Researcher: The surface this nanobody covers is a helix, a neighbouring loop and a little strand on an RNase H type-1 domain-containing protein from Gammaproteobacteria.

The target is MTERHLEHKETLSNGCNIKVKAEILKDGSLGMFIGVYRPDGSVINENHDPRPHMMDMEAAMDWGIDIAKGIGNSQRSL

The starting binder is EVQLVESGGGLVQPGRSLTLSCAASGFTSSNGLAGWYRQAPGKQRELVAAIGDGLTVYIDSVRGRFTISRDNAKNSIYLQMNSLRPEDTALYYCARYGLSLGSGEFRRYWGQGTQVTVSS

Folding the sequences together gives this model.
């Protein structure tokens, strides 16, 4: 596989923006980043999972997107 | 074959506590990414909490009241639910990613759900 990372960006229906990235780290492990942002760009949540214990970048992306949507859609106030 | 079995649900009064358990079997490892979701009648299933290696995440409505944890020796994850409210009423599911030994596919598995009802 020639790709060393996957990235997903999406604007949710409530205006929150999400960014999810899965990548192969220098030690060969799979790393994951999850970011959730307000419409003005301020941070709601950012998380790193340096060892998500997953063997599949697509599965890591699906998981990360689900988490990001959960956080973004659960905001009581934007 | 991979199986997830939830338990610990029930009917409780507001302000009380419940502990949900999710026992996993058929996975090759006990330390993968896992989470709890819930679905109230007429609503979409939503994330409640998730746990990974070095990561714990909660939705805002449960932060400070719910705690996700895992016991790798027992292949189990737990959700401690304190200060329960009527709006926490839902069918609670655990989910976990795992490798299918037969097909080699890495996918998310779901349990059957355990009902939590918070009512006076």
């Amino acid at each position: 596989m020639t790709e060393r990372h996957l990235e997903h960006k999406e604007t949710l229906s409530n205006g929150c923006n999400i960014k999810v990235k899965a990548e192969i780290l220098k030690d060969g492990s799979l790393g994951m980043f999850i970011g959730v942002y307000r419409p003005d760009g301020s941070v709601i949540n950012e998380n790193h999972d340096p060892r998500p214990h997953m063997m599949d970048m697509e599965a890591a992306m699906d998981w990360g997107i689900d988490i990001a949507k959960g956080i973004g859609n659960s905001q009581r106030s934007l | 074959e991979v199986q997830l079995v939830e338990s610990g649900g029930g009917l409780v009064q507001p302000g009380r506590s419940l502990t949900l358990s999710c026992a996993a079997s058929g996975f090759t490892s006990s330390n993968g990414l896992a989470g709890w979701y819930r679905q109230a009648p007429g609503k979409q299933r939503e994330l409640v909490a998730a746990i990974g290696d070095g990561l714990t995440v909660y939705i805002d409505s449960v932060r400070g009241r719910f705690t996700i944890s895992r016991d790798n020796a027992k292949n189990s994850i737990y959700l401690q639910m304190n200060s329960l409210r009527p709006e926490d009423t839902a069918l609670y599911y655990c989910a976990r990613y795992g490798l299918s030994l037969g097909s080699g596919e890495f996918r998310r598995y779901w349990g059957q759900g355990t009902q939590v009802t918070v009512s006076s």

Modeller: Every structure and outcome here is a computed prediction, with no laboratory measurement behind it. Numbering is sequential along each chain. The binder's L33 and Y97 both lie against the target's M54 and W63, while its Y37 and R108 engage the target's D66. Each design is compared with the template, the best one so far.

Researcher: Is the design with G32A, G52H, F106L and R108Y going to bind worse?

Modeller: Yes, predicted binding is worse, with no reliable pose. Losing the salt bridge from R108 to the target's D66 may contribute, but four mutations arrive together.

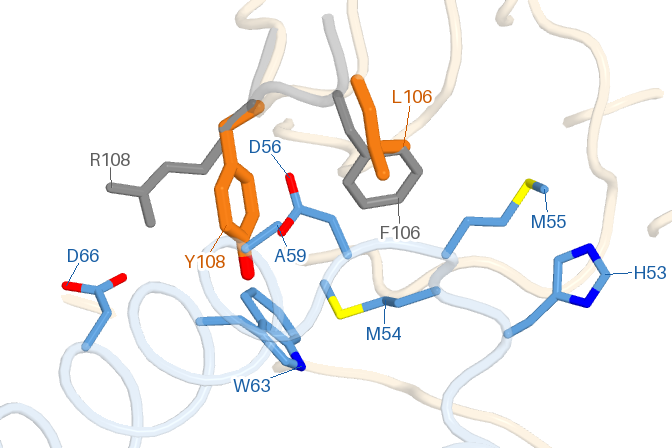
F106L and R108Y on the template's pose near target M54, D56 and D66, with old side chains gray, new ones orange and target residues blue. Dashes in these pictures mark polar contacts in a single prediction; some don't hold up in repeat predictions, and the text doesn't count them.

Researcher: Does L33P enhance binding?

Modeller: Yes, it enhances predicted binding and becomes the template. Like leucine, this CDR1 proline touches the target's P52, M54 and W63, and binder D53 gains a backbone hydrogen bond with target R51. Proline's rigidity may help position the binding loops.

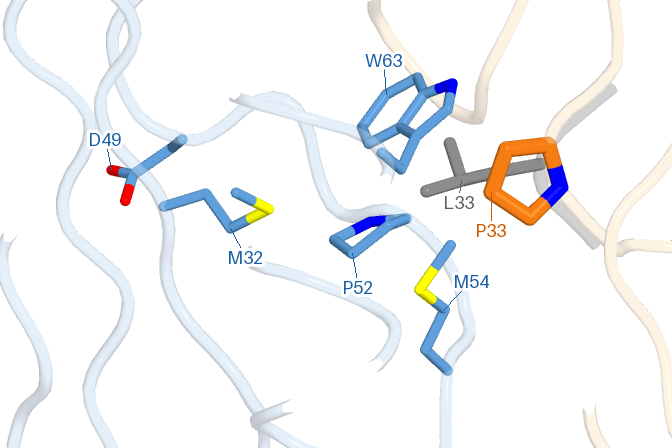
L33P beside target P52, M54 and W63.

Researcher: What is the impact of A50Y, L55M, I59N and Y97M?

Modeller: Predicted binding strength falls sharply, and the binder's placement is uncertain. Tyrosine may crowd the target's I67 where A50 fits, and methionine lacks the ring that Y97 sets against the target's M54, A59 and W63.

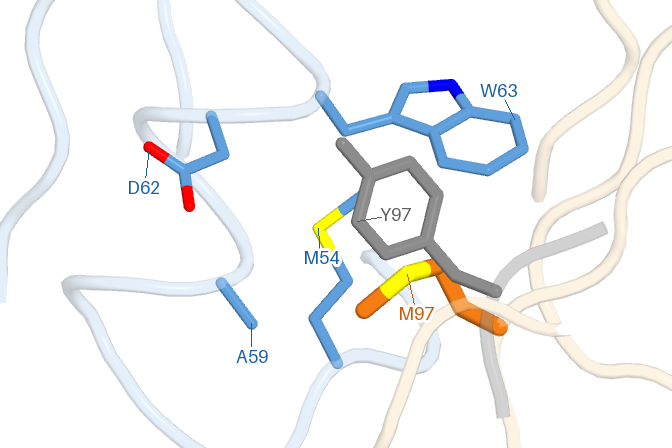
Y97M near target M54, A59, D62 and W63.

Researcher: Will N31S, P33L, I59Q and R108K make it bind worse?

Modeller: Yes, it is expected to bind worse. The binder's position 31 loses target H53, its position 33 loses target P52, and its backbone bond to target R51 goes. Q59 and K108 keep their partners, so the CDR1 mutations look the likelier cause.

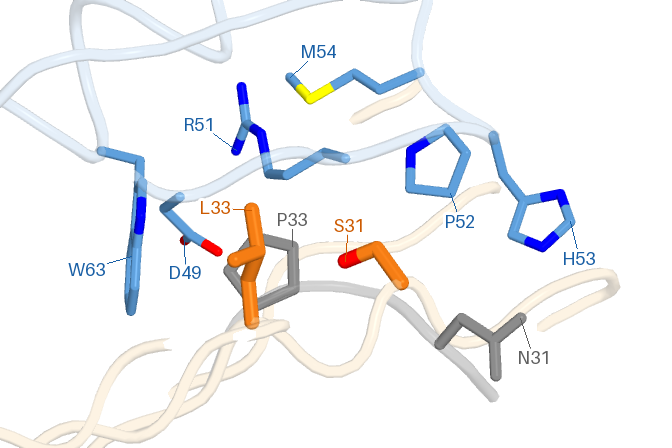
P33L and N31S near target P52, H53, M54 and W63.

Researcher: Do N31E, P33N, G52A and Y97L enhance binding?

Modeller: No, they greatly reduce predicted binding, leaving no dependable pose. P33 and Y97 both cover the target's M54 and W63, so replacing them may undo that hydrophobic patch.

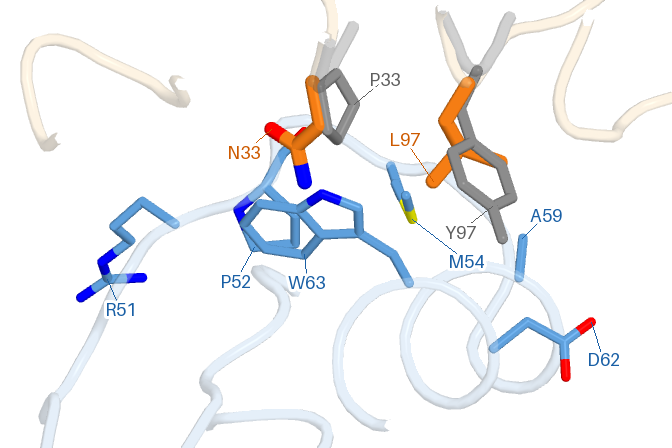
Y97L and P33N on the template's pose near target P52, M54 and W63.

Researcher: How do P33V, D53E, L55M and F106Y affect binding strength?

Modeller: It is about unchanged in the prediction, so the template stays. V33 keeps proline's partners, E53 still hydrogen-bonds to target H53, and M55 retains target N47 and W63. Y106 adds a hydrogen bond to the backbone of target M55, but the set brings no net gain.

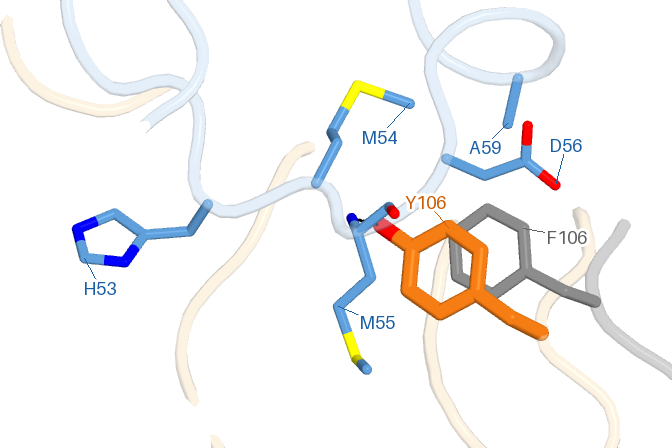
F106Y beside target M54, M55, D56 and A59.

Researcher: Is the G54H design going to bind worse?

Modeller: No, it is predicted to bind better and becomes the template. This CDR2 glycine has no stable contact, whereas histidine rests on the target's D49 and P50. Covering that loop seems to outweigh lost hydrogen bonds to the target's R51 and Q75.

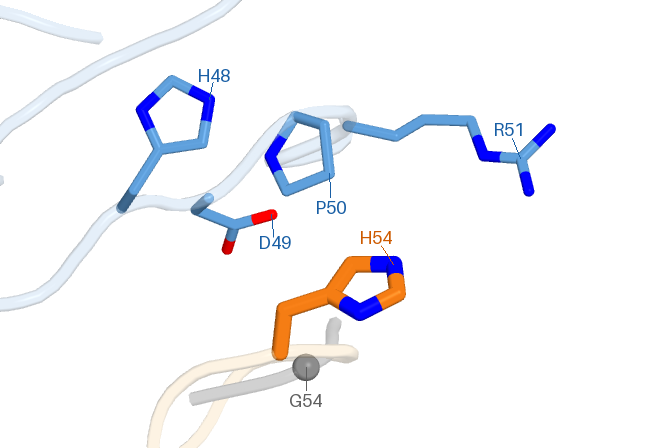
G54H beside target D49 and P50.

Researcher: Do D53E, Y97F, F106I and R108S improve binding?

Modeller: No, modelled binding is far weaker, and no pose is trustworthy. Phenylalanine lacks the hydroxyl for Y97's hydrogen bonds, and serine cannot replace R108's salt bridges to the target's D62 and D66. Either loss could matter.

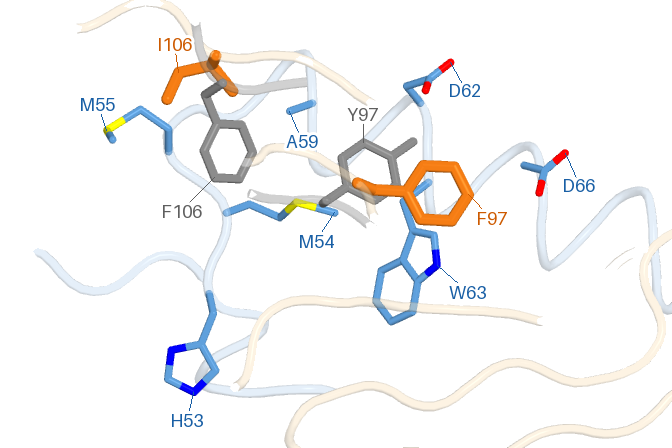
Y97F and F106I on the template's pose near target M54, D62 and W63.

Researcher: What is the effect of S29D, G104D, F106W and R108D?

Modeller: Predicted binding strength drops steeply, and the pose changes. Binder position 106 leaves the target's M54, M55 and A59 for its N45 and I71, and none of the new aspartates holds a contact. D108 would plausibly be repelled by the acidic pair that arginine engages.

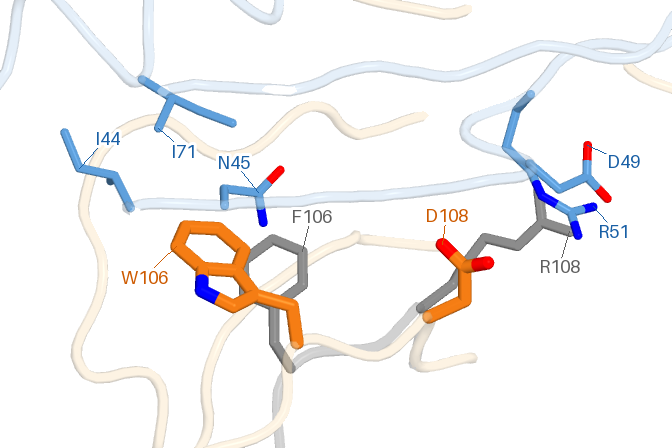
F106W and R108D, with the old binder laid onto the new pose, near target N45 and I71.

Researcher: Will the I59L design bind worse?

Modeller: Yes, far worse in the prediction. Both isomers touch the target's S74, although binder A50 loses target I67. These small contact changes do not explain so large a drop.

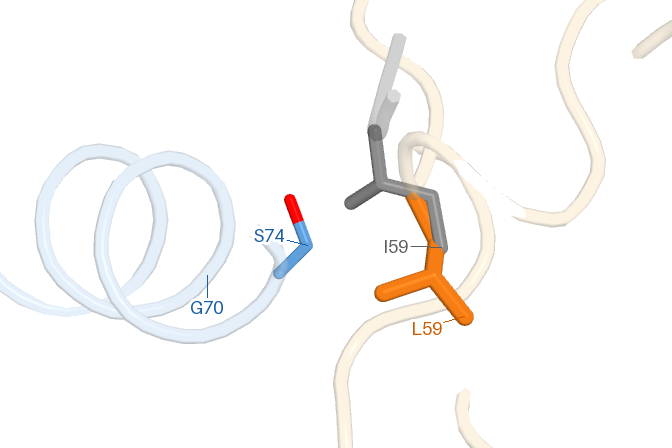
I59L beside target G70 and S74.

Researcher: Do A50R, L55H, L99I and R108E enhance binding?

Modeller: No, they sharply reduce expected binding, and the binder has no convincing placement. E108 would face the target's acidic D62 and D66, and R50 would bring bulk and charge to its hydrophobic I67. Neither effect is isolated.

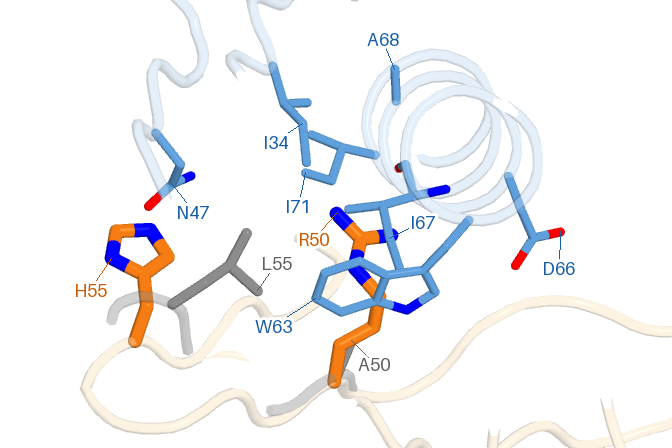
L55H and A50R on the template's pose near target N47, W63 and I67.

Researcher: What does Y97L alone do to binding strength?

Modeller: Predicted strength decreases greatly. Leucine at this CDR3 position still touches the target's W63, but loses its M54 and the hydrogen bonds to its D62 and W63 backbone. Hydrophobicity alone apparently cannot replace tyrosine's reach and hydroxyl.

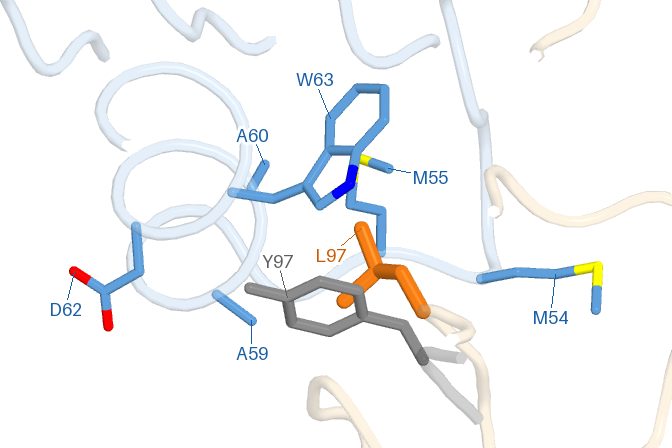
Y97L near target M54, D62 and W63.

Researcher: Is the I51Y design going to bind worse?

Modeller: No, about equally in the prediction, and the template stays. Either residue only grazes the target's W63, which may explain the tolerance despite some shifted contacts nearby.

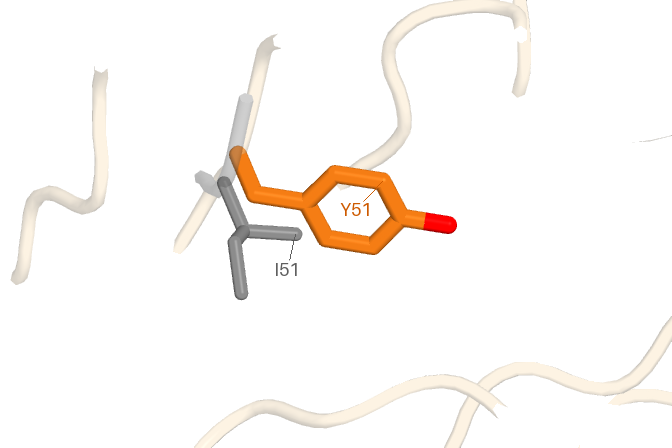
I51Y, with no target residue close enough to draw.

Researcher: Does L55Q enhance binding?

Modeller: No, it greatly reduces computed binding. Glutamine keeps target N47 and hydrogen-bonds to the backbone of target H48, but leaves target W63, while binder H54 loses its loop contacts. A polar bond seems a poor trade for nonpolar cover of the tryptophan.

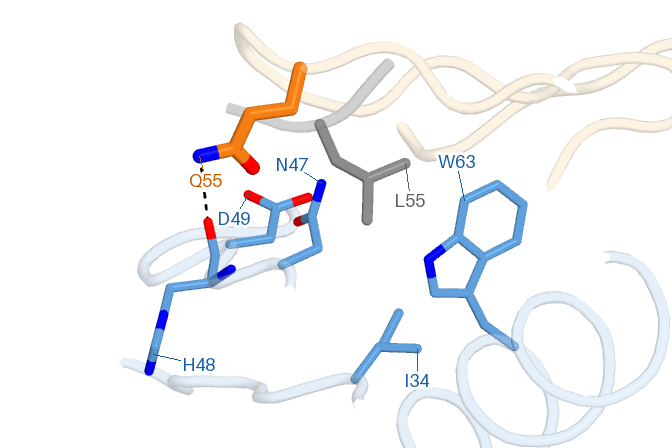
L55Q near target N47, H48 and W63.

Researcher: What is the impact of P33L by itself?

Modeller: Predicted binding strength decreases. Leucine keeps the target's M54 and W63 and adds its P52, yet binder N31 loses target H53 and binder H54 loses target D49. This again suggests that proline helps by positioning other residues.

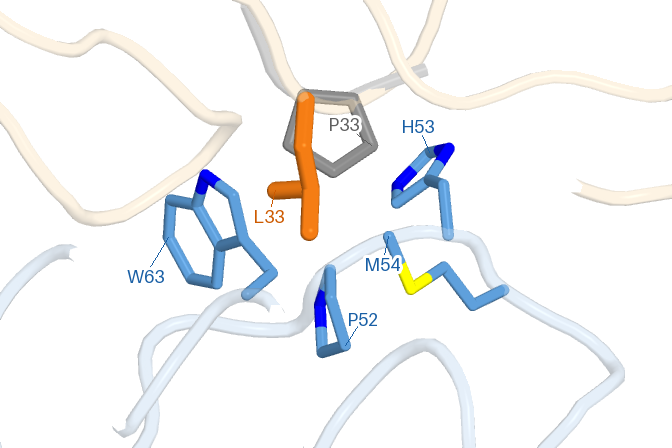
P33L beside target P52, H53, M54 and W63.

Researcher: Will the design with G32T, H54N, F106Y and R108K bind worse?

Modeller: No, it is predicted to bind far better, and all four mutations enter the template. N54 hydrogen-bonds to the backbone of target H48 and D49, where histidine only rests against the loop. Y106 gains a backbone hydrogen bond to target D56, K108 keeps the salt bridge to target D66 but not D62, and T32 makes only glancing contact. Binder D53 also regains its backbone bond with target R51. The added hydrogen bonds may explain the gain, though no single mutation can take the credit.

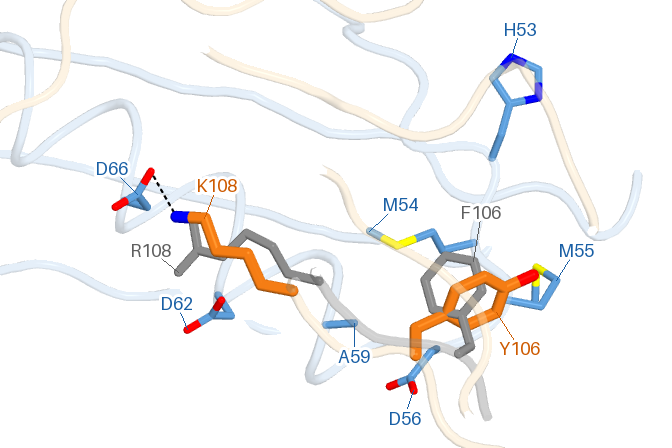
F106Y and R108K near target M54, D56, D62 and D66.

Researcher: Do N31R, L55V, Y106F and K108G strengthen binding?

Modeller: No, predicted binding is much weaker. R31 still touches target H53, but G108 gives up the salt bridge to target D66, and the shorter V55 misses target P50 and W63. The hydrogen bonds from binder positions 54 and 106 also go, so several losses probably add up.

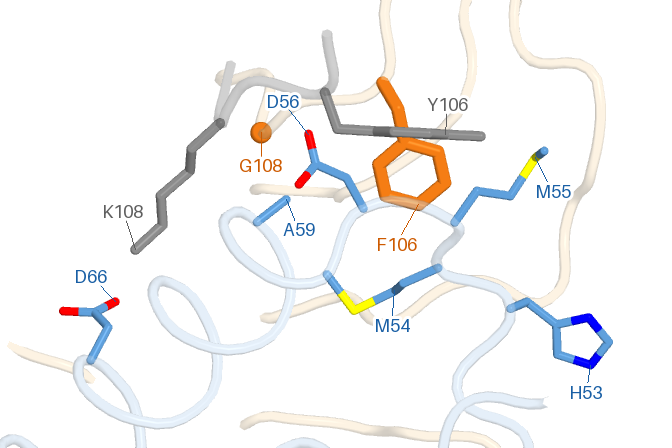
Y106F and K108G near target M54, D56 and D66.

Researcher: How does Y97H affect binding strength?

Modeller: It decreases in the prediction. Histidine keeps the target's M54 and W63, but loses its A59 and both of tyrosine's hydrogen bonds. The smaller ring seems to do only part of the job.

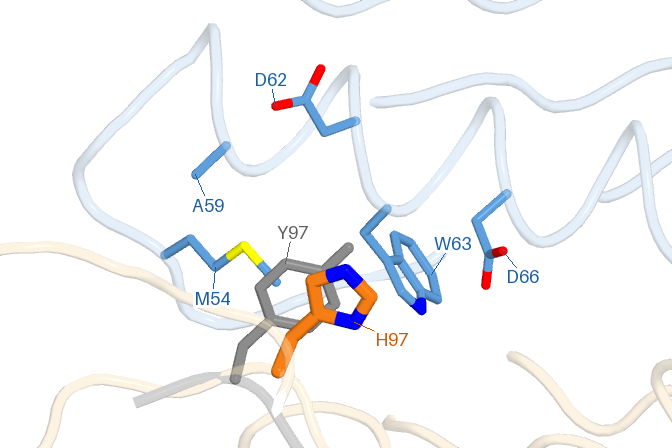
Y97H near target M54, A59, D62 and W63.

Researcher: Is the design with N31L, D53E, N54S and Y97K going to bind worse?

Modeller: Yes, modelled binding is worse. K97 lies along the target's M54, A59 and W63 without tyrosine's hydrogen bonds, and E53 lacks the backbone bond to target R51. Those losses may be responsible, since L31 and S54 still engage the target's loop.

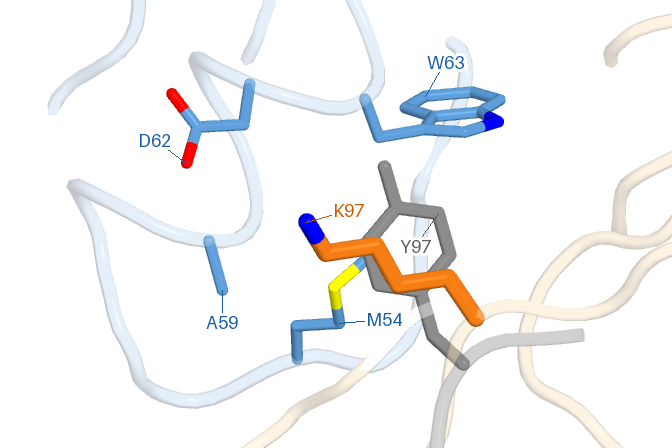
Y97K near target M54, A59, D62 and W63.

Researcher: Which design is best overall?

Modeller: The one carrying G32T, L33P, G54N, F106Y and R108K relative to the start. It is predicted to bind far better than the starting binder, with a confidently modelled interface.

Its sequence is EVQLVESGGGLVQPGRSLTLSCAASGFTSSNTPAGWYRQAPGKQRELVAAIGDNLTVYIDSVRGRFTISRDNAKNSIYLQMNSLRPEDTALYYCARYGLSLGSGEYRKYWGQGTQVTVSS

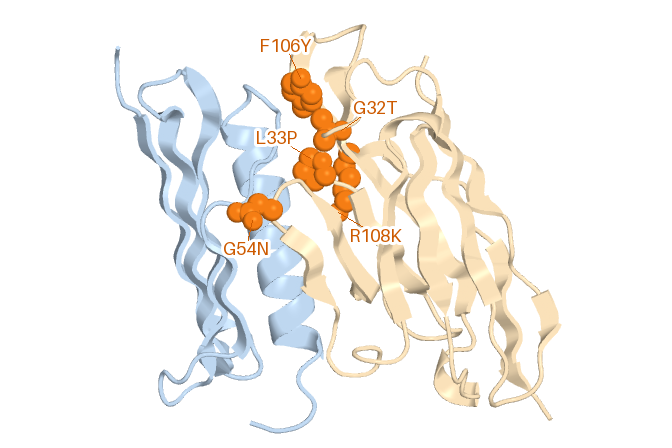
The whole final complex, with the target pale blue, the binder pale orange and side chains that differ from the start as orange spheres.

Researcher: What does this target want from a binder?

Modeller: The predictions favor nonpolar cover of the target's M54 and W63, ringed by polar bonds. On the binder, that means proline at 33, a long nonpolar side chain such as leucine at 55, and tyrosine at 97 for both its ring and its hydroxyl. Isoleucine is preferred to leucine at 59, for unclear reasons.

With less certainty, because these positions change in groups, they favor the binder's D53, N54 and Y106 for hydrogen bonds along the target's H48 to D56, and lysine or arginine at 108 facing the target's D66. They disfavor a smaller side chain at 97 and glutamine at 55, along with combinations that put bulk at 50 or remove the positive charge at 108.